The target was Immunity protein 53 from Streptosporangiales, or possibly one domain of it: MAHDLRGPVIRQLAESGGPFHHWRGDDEDGGIWLFETVEGEGEHWAVRQIEIDPARVPHRYWWRHLEDRRGFLTDQAVEIWSLTQISAEAFEAVWRSQD

Its site combined strands and loops, with aromatic side chains among many acidic ones. The binder began as this nanobody: QVQLVESGGGLVQAGGSLRLSCAASGRTISDYSMGWFRQAQGKEREFVATIRPRSGITYYTNSVKGRFTISRDDATNTVYLQMNSLKPEDTAIYYCAATEKRLPPGDTDDKYYDYWGQGTQVTVSS

In silico complex, binder last:
């Protein structure tokens, strides 16, 4: 599938050393979305993503877990203008809660 | 599995209106994000409109905002695309699509939609 080729590219971006930016968006079904992005060609591209469902369960997507039956790591440019910037620490706290 | 069948396409003069219908069968669409995509001859398939389950929030590509309206009727398992003020550049095959995946806010990429109809032709003459 095409996402097998995408994995190595996302890994390379994630391992580039940044700079990384972090964002929060809410959906109207009660879910919360967190993104870790790198900037390329004037756009922001997700390297890690968390979907927190209404039951407060985080679902993580990254280069080793690009897609499952529930969701996927977006490979469309992230529309940051509709999102709220958050700290790396806030993102990481949620990410590591599932370790 | 869900099957999707579009209808309502046809030939219409610029400035006119059409309503497309997407009848779903096999499973109810109440938990599905539904979308309309279109493909003009010689071009890649592009996003037109999507409607989320439950909340009913909608997203539109910029070129159709204010002219097209997506809606859903979960009781009849049907999705609609009301197309007003049609332009020749709206000419395309229109496809209905569905996914049960959780779509990130603003994501309109067609590759994560799992179910597709056969398409219905819309032709807008000047």
């Amino acid at each position: 599938m095409a996402h097998d080729l995408r994995g190595p590219v996302i890994r390379q971006l994630a391992e580039s050393g940044g700079p990384f930016h972090h964002w929060r968006g809410d959906d109207e079904d009660g879910g919360i979305w967190l993104f870790e992005t790198v900037e390329g060609e004037g756009e922001h591209w997700a390297v890690r993503q968390i979907e927190i469902d209404p039951a407060r369960v985080p679902h993580r997507y990254w280069w080793r877990h690009l897609e499952d039956r529930r969701g996927f790591l977006t490979d469309q440019a992230v529309e940051i203008w509709s999102l709220t910037q958050i700290s790396a620490e806030a993102f990481e706290a949620v990410w590591r809660s599932q370790d | 599995q869900v099957q999707l069948v579009e209808s309502g396409g046809g030939l219409v003069q610029a400035g006119g209106s059409l309503r497309l219908s997407c009848a779903a069968s096999g499973r109810t669409i109440s938990d599905y994000s539904m979308g309309w995509f279109r493909q003009a001859q010689g071009k890649e398939r592009e996003f037109v409109a999507t409607i989320r389950p439950r909340s009913g929030i909608t997203y539109y590509t910029n070129s159709v905002k204010g002219r097209f309206t997506i809606s859903r009727d979960d009781a009849t398992n049907t999705v609609y695309l009301q197309m007003n003020s049609l332009k020749p550049e709206d000419t395309a095959i229109y496809y209905c699509a569905a996914t049960e995946k959780r779509l990130p806010p603003g994501d309109t990429d067609d590759k994560y939609y799992d179910y597709w109809g056969q398409g219905t032709q819309v032709t807008v003459s000047s």

Every structure and outcome here came from computation, with no affinity measured. Numbering runs sequentially along each chain, and substitutions always refer to the binder.

At the outset, the binder's CDR3 loop covered the target's Trp33, Phe35 and Phe72, while CDR2 met target Glu28 and Asp29. Each mutant was built on the incumbent, the best design so far, and compared with it.

As for R54K with D107G, the binder ended up with worse predicted binding. Binder Arg54 had formed a salt bridge with target Asp29, while binder Asp107 had rested on target Phe72 and hydrogen-bonded to Thr74. Neither replacement held a steady contact, and the pose shifted.

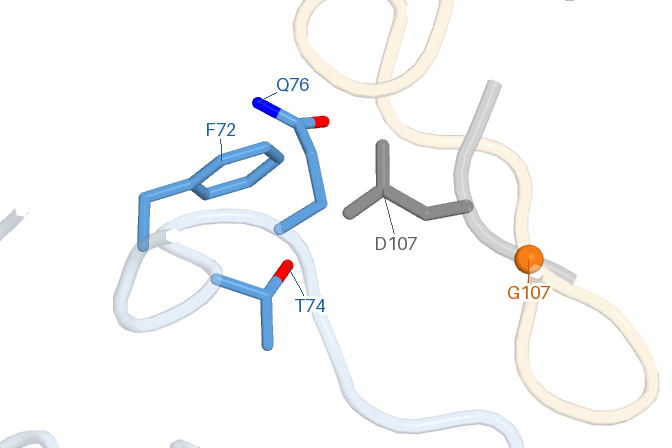
D107G, with the old side chain gray, the new one orange, and target Phe72, Thr74 and Gln76 blue. Only one of the repeated predictions is pictured each time, with dashes for its possible hydrogen bonds; a bond that most other predictions lack is treated as absent in the text.

R102Y with P105I greatly weakened predicted binding. Binder Arg102 had paired with target Asp27 and Glu51 and, like binder Pro105, lain against target Trp33. Tyrosine cannot supply that positive charge, but the mutant could not be placed reliably, so its contacts offered no explanation.

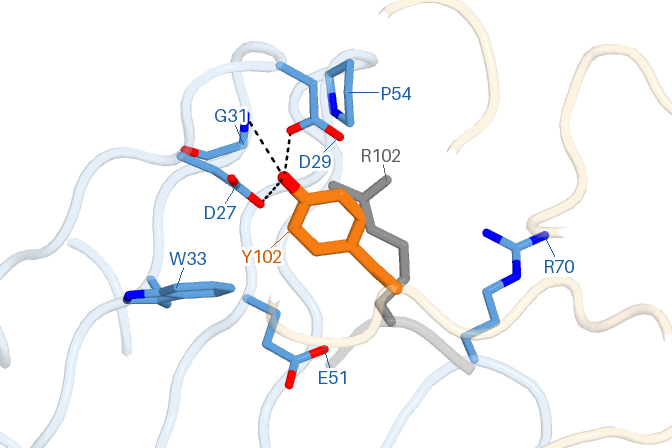
R102Y beside target Asp27, Trp33, Glu51 and Arg70.

For R54A with R102Q, the computed binding outlook was strongly negative. Binder Gln102 preserved arginine's packing against target Trp33 and Glu51 and its backbone hydrogen bond to Arg70. The salt bridges from both substituted positions vanished, however, suggesting that packing could not replace charge pairing.

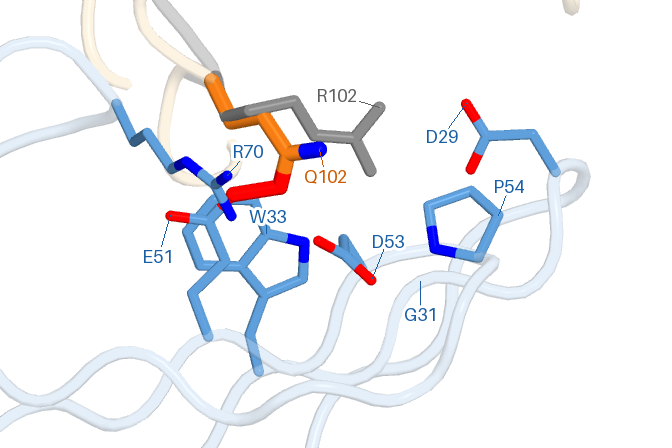
R102Q beside target Trp33, Glu51 and Arg70.

With I57L and Y112V, the modelled complex seemed about as tightly bound, and the incumbent stayed. Binder Leu57 only grazed target Glu28, where isoleucine had packed. Binder Val112 gave up tyrosine's contacts with target Arg6 and Glu67 but still met Phe72, so the ring appeared dispensable.

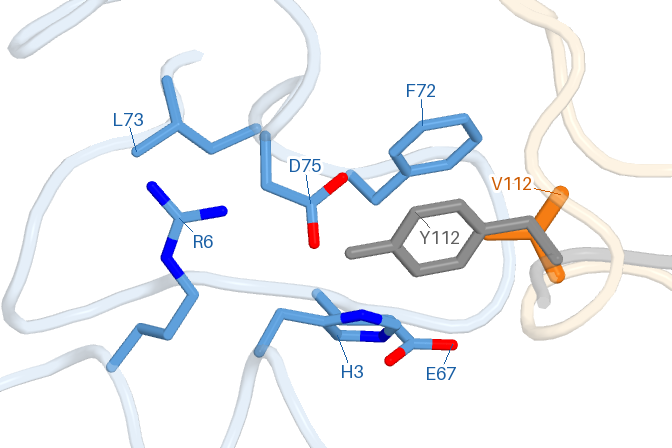
Y112V beside target Arg6, Glu67 and Phe72.

Carrying R102K and P105L, the binder was predicted to bind far worse than the incumbent. Binder Lys102 kept the salt bridge to target Asp27 but lost the one to Glu51, and binder Leu105 left target Trp33. Lysine's compact charged tip may have been unable to span the acids as arginine's broad guanidinium group had.

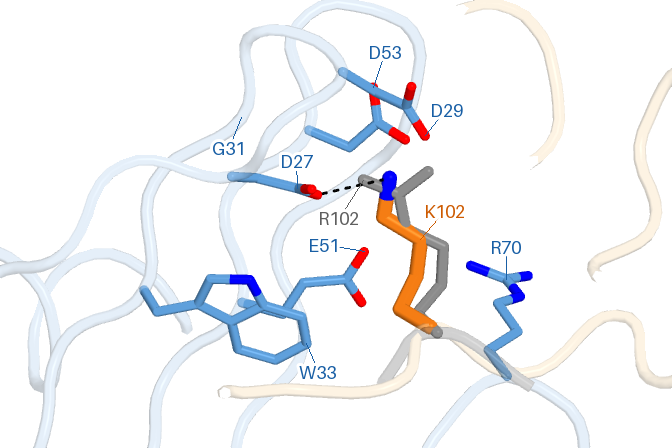
R102K beside target Asp27, Trp33 and Glu51.

In silico, the affinity of the K101M and P105N mutant declined sharply. Binder Lys101 had made a salt bridge to target Glu67 and a hydrogen bond to the Asp68 backbone, neither available to a methionine side chain. With no trustworthy pose, that loss could not be weighed against removing the proline from target Trp33.

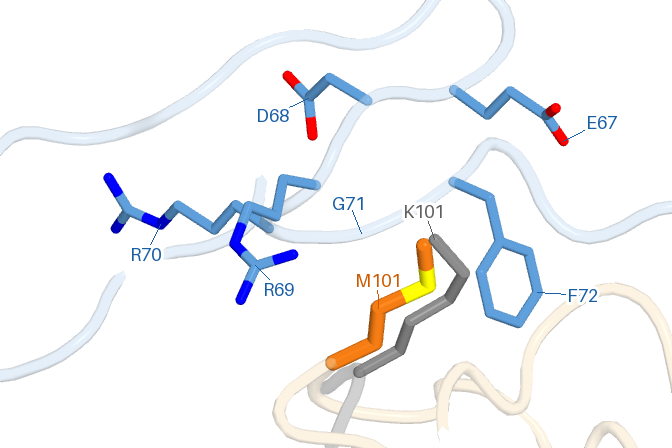
K101M beside target Glu67, Asp68 and Phe72.

As for L103M with D107L, predicted binding ended up worse. Binder Leu103 and Asp107 had both leaned on target Phe72. The methionine now merely brushed target Trp33, and the new leucine Gln76 and Glu79. Losing the Phe72 packing and aspartate's hydrogen bond to target Thr74 probably contributed.

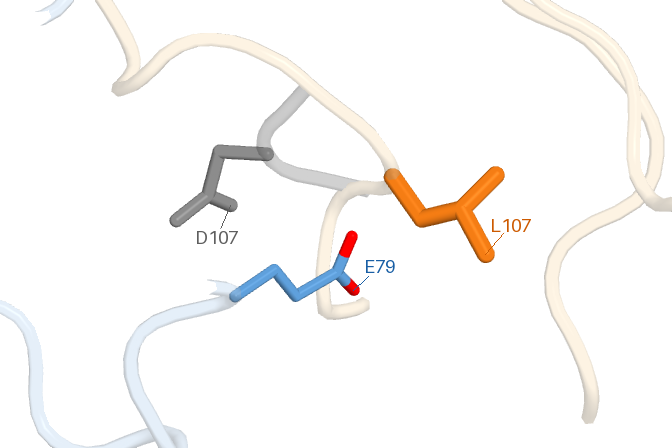
D107L near target Glu79, with the old binder laid onto the new pose.

S55Y with P104Y weakened modelled binding. Binder Pro104 had nestled among target Trp33, Phe35, Phe72 and Thr74, whereas tyrosine retained only Trp33 and Phe35, perhaps being too bulky. Binder Tyr55 lay against target Asp29 but lacked serine's backbone hydrogen bond to it.

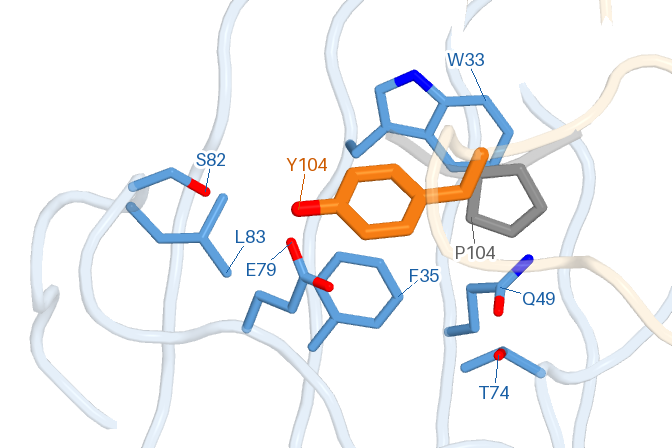
P104Y beside target Trp33, Phe35 and Thr74.

For P105L with Y112F, the predicted outlook was likely neutral, and neither substitution was kept. Binder Leu105 held on to target Trp33 this time and added Gly25 and Asp27. Binder Phe112 lost the hydrogen bond to target Arg6 but still covered Glu67 and Phe72. This tolerance hinted that R102K had been the costlier partner of P105L earlier.

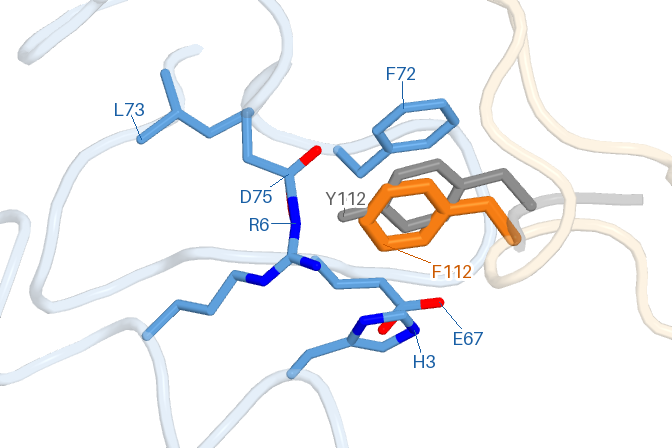
Y112F beside target His3, Arg6, Glu67 and Phe72.

With P104F and K111N, the computed complex seemed more loosely bound. Binder Phe104 reached target Leu83 but surrendered Phe72 and Thr74, again suggesting a poor fit for a large ring. Binder Asn111 also lacked lysine's salt bridge to target Asp75, so the cause remained ambiguous.

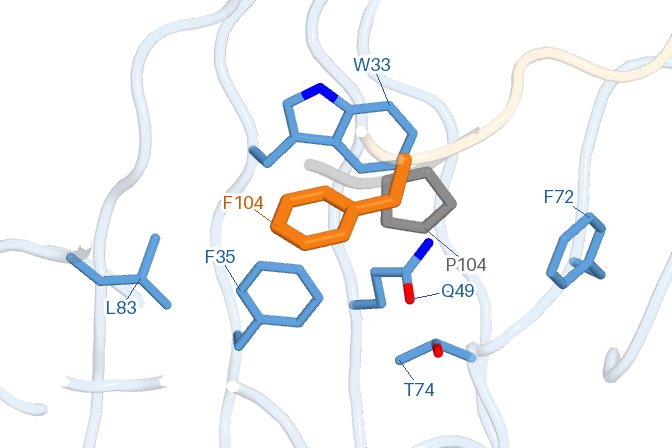
P104F beside target Trp33, Phe35, Phe72 and Leu83.

Carrying I57T and D109N, the binder was expected to bind better, and it became the incumbent. Binder Thr57 hydrogen-bonded to target Glu28, which isoleucine had only packed against. Binder Asp109 had sat near the like-charged target Asp75, whereas neutral asparagine hydrogen-bonded to it, as binder Tyr112 now did too. Both substitutions plausibly suited the acidic surface, though their contributions were not separated.

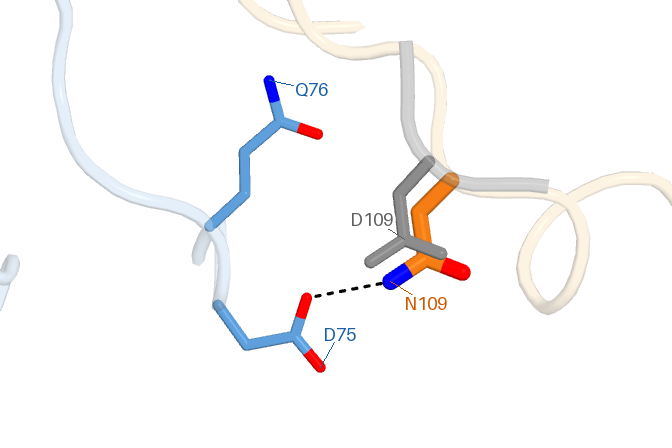
D109N beside target Asp75 and Gln76.

With R102L and D107R, affinity in silico fell far below the new incumbent's. Binder Arg102 had been pairing with target Asp27, Asp29 and Glu51, which leucine cannot do, and binder Asp107 had bonded to target Thr74. No dependable pose emerged to show what replaced those contacts.

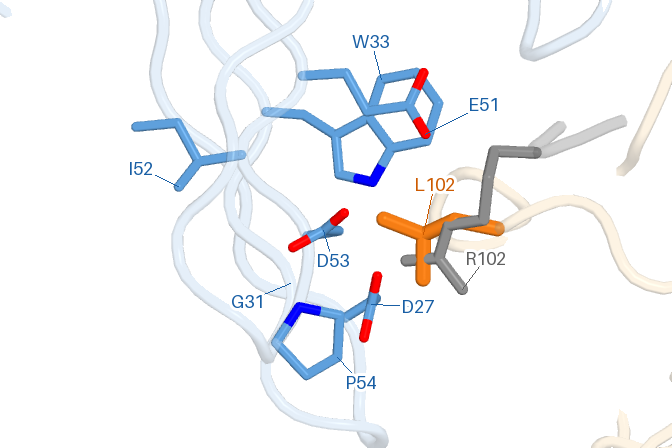
R102L beside target Asp27, Trp33 and Glu51.

As for L103I with P105G, the binder ended up far worse in predicted binding. Binder Ile103 still met target Phe72, but binder Gly105 lost target Trp33, and the pose moved. Glycine offers neither proline's rigidity nor leucine's packing surface, which may have unsettled the loop.

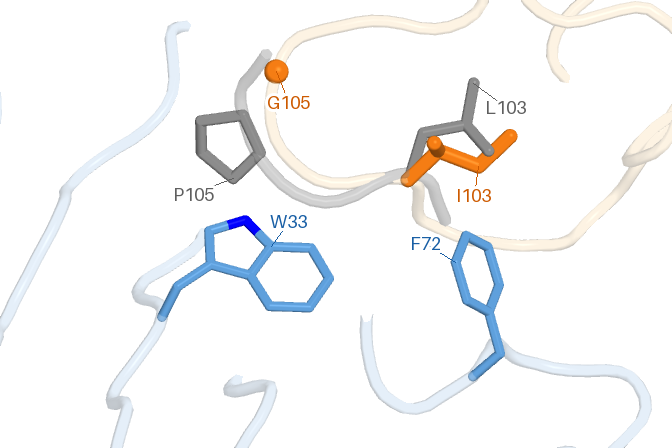
L103I and P105G beside target Trp33 and Phe72.

K101R with G106N weakened predicted binding. Binder Arg101 stayed positive yet lost lysine's bonds to target Glu67 and Asp68, only skimming that loop. Binder Asn106 gained packing against target Glu79, where glycine had just grazed Gln76, but this apparently did not compensate.

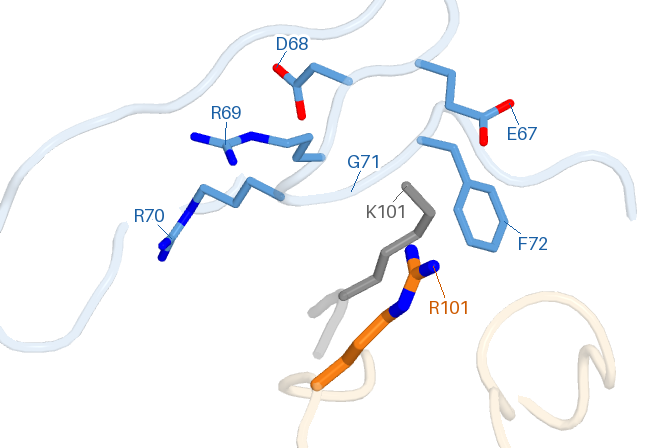
K101R beside target Glu67, Asp68, Arg70 and Phe72.

For P104E with Y112G, the modelled outlook was strongly negative. Binder Glu104 lost proline's contacts with target Phe72 and Thr74 and set a charge against Trp33 and Phe35, probably an unfavorable environment. Binder Gly112 shed tyrosine's contacts with target Glu67 and Asp75 and scarcely reached Phe72.

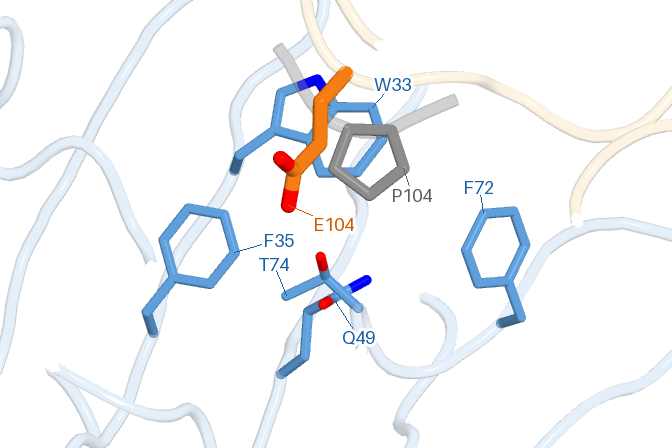
P104E beside target Trp33, Phe35, Phe72 and Thr74.

With R54Y and D107S, the predicted complex seemed more loosely bound. Binder Tyr54 touched target Asp29 without arginine's salt bridge. Binder Ser107 lost the hydrogen bond to target Thr74 and most contact with Phe72. Every mutant lacking Asp107 had fared worse, though always alongside another substitution.

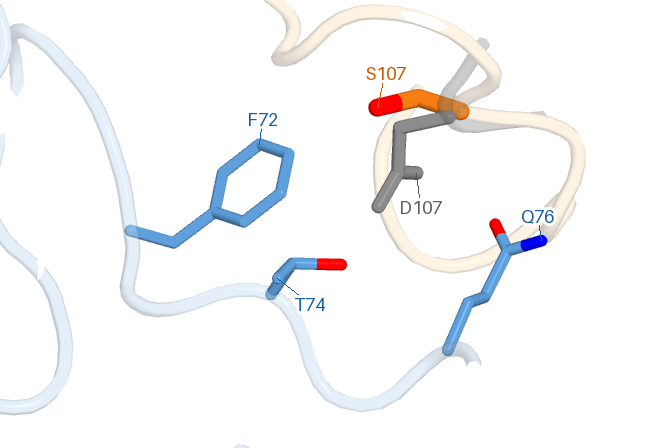
D107S beside target Phe72, Thr74 and Gln76.

Carrying T57I and Y112I, the binder was computed to bind worse than the incumbent. Restoring binder Ile57 removed the hydrogen bond to target Glu28, while binder Ile112 kept target Phe72 but lost Glu67 and Asp75. Withdrawing polar partners from these acids was a plausible cost, although valine had been tolerated at 112 before tyrosine bonded to Asp75.

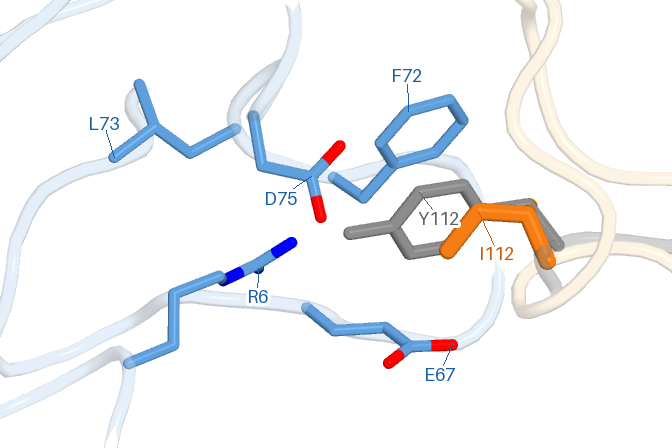
Y112I beside target Glu67, Phe72 and Asp75.

In silico, the affinity of the R52K and Y112K mutant improved over the incumbent, and both substitutions were kept. Binder Lys52 formed a salt bridge with target Asp27, where the incumbent's arginine had made no steady contact. Binder Lys112 traded the hydrogen bond to target Asp75 for a salt bridge to Glu67 while still lying against Phe72. Either new charge pair could have driven the gain.

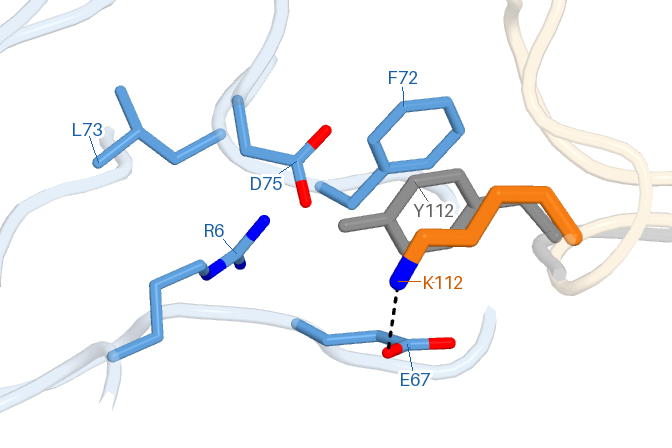
Y112K beside target Glu67, Phe72 and Asp75.

The design carrying R52K, I57T, D109N and Y112K was the best overall, and was predicted to bind far better than the start, with a confidently modelled interface: QVQLVESGGGLVQAGGSLRLSCAASGRTISDYSMGWFRQAQGKEREFVATIKPRSGTTYYTNSVKGRFTISRDDATNTVYLQMNSLKPEDTAIYYCAATEKRLPPGDTNDKKYDYWGQGTQVTVSS

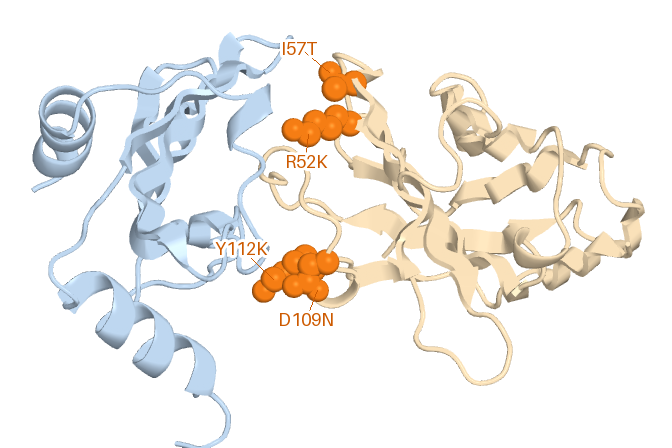
The final complex, with the target pale blue, the binder pale orange, and side chains differing from the start as orange spheres.

Because substitutions came in pairs, the lessons for single positions remained inferences. The predictions favored preserving the core of the binder's CDR3: Lys101 for target Glu67, Arg102 for target Glu51 and nearby acids, and Asp107 for target Thr74 and Phe72. Between them, binder Leu103, Pro104 and Pro105 supplied compact nonpolar cover for the target's aromatic rings, with leucine tolerated at 105 in one pairing.

Around that core, the predictions favored partners for the target's acids: lysines at binder positions 52 and 112, a hydrogen-bonding threonine at 57, and neutral asparagine in place of aspartate at 109. They disfavored large rings or a negative charge at 104, glycine at 105, 107 or 112, and any tested replacement of binder Lys101 or Arg102, even one that kept the charge.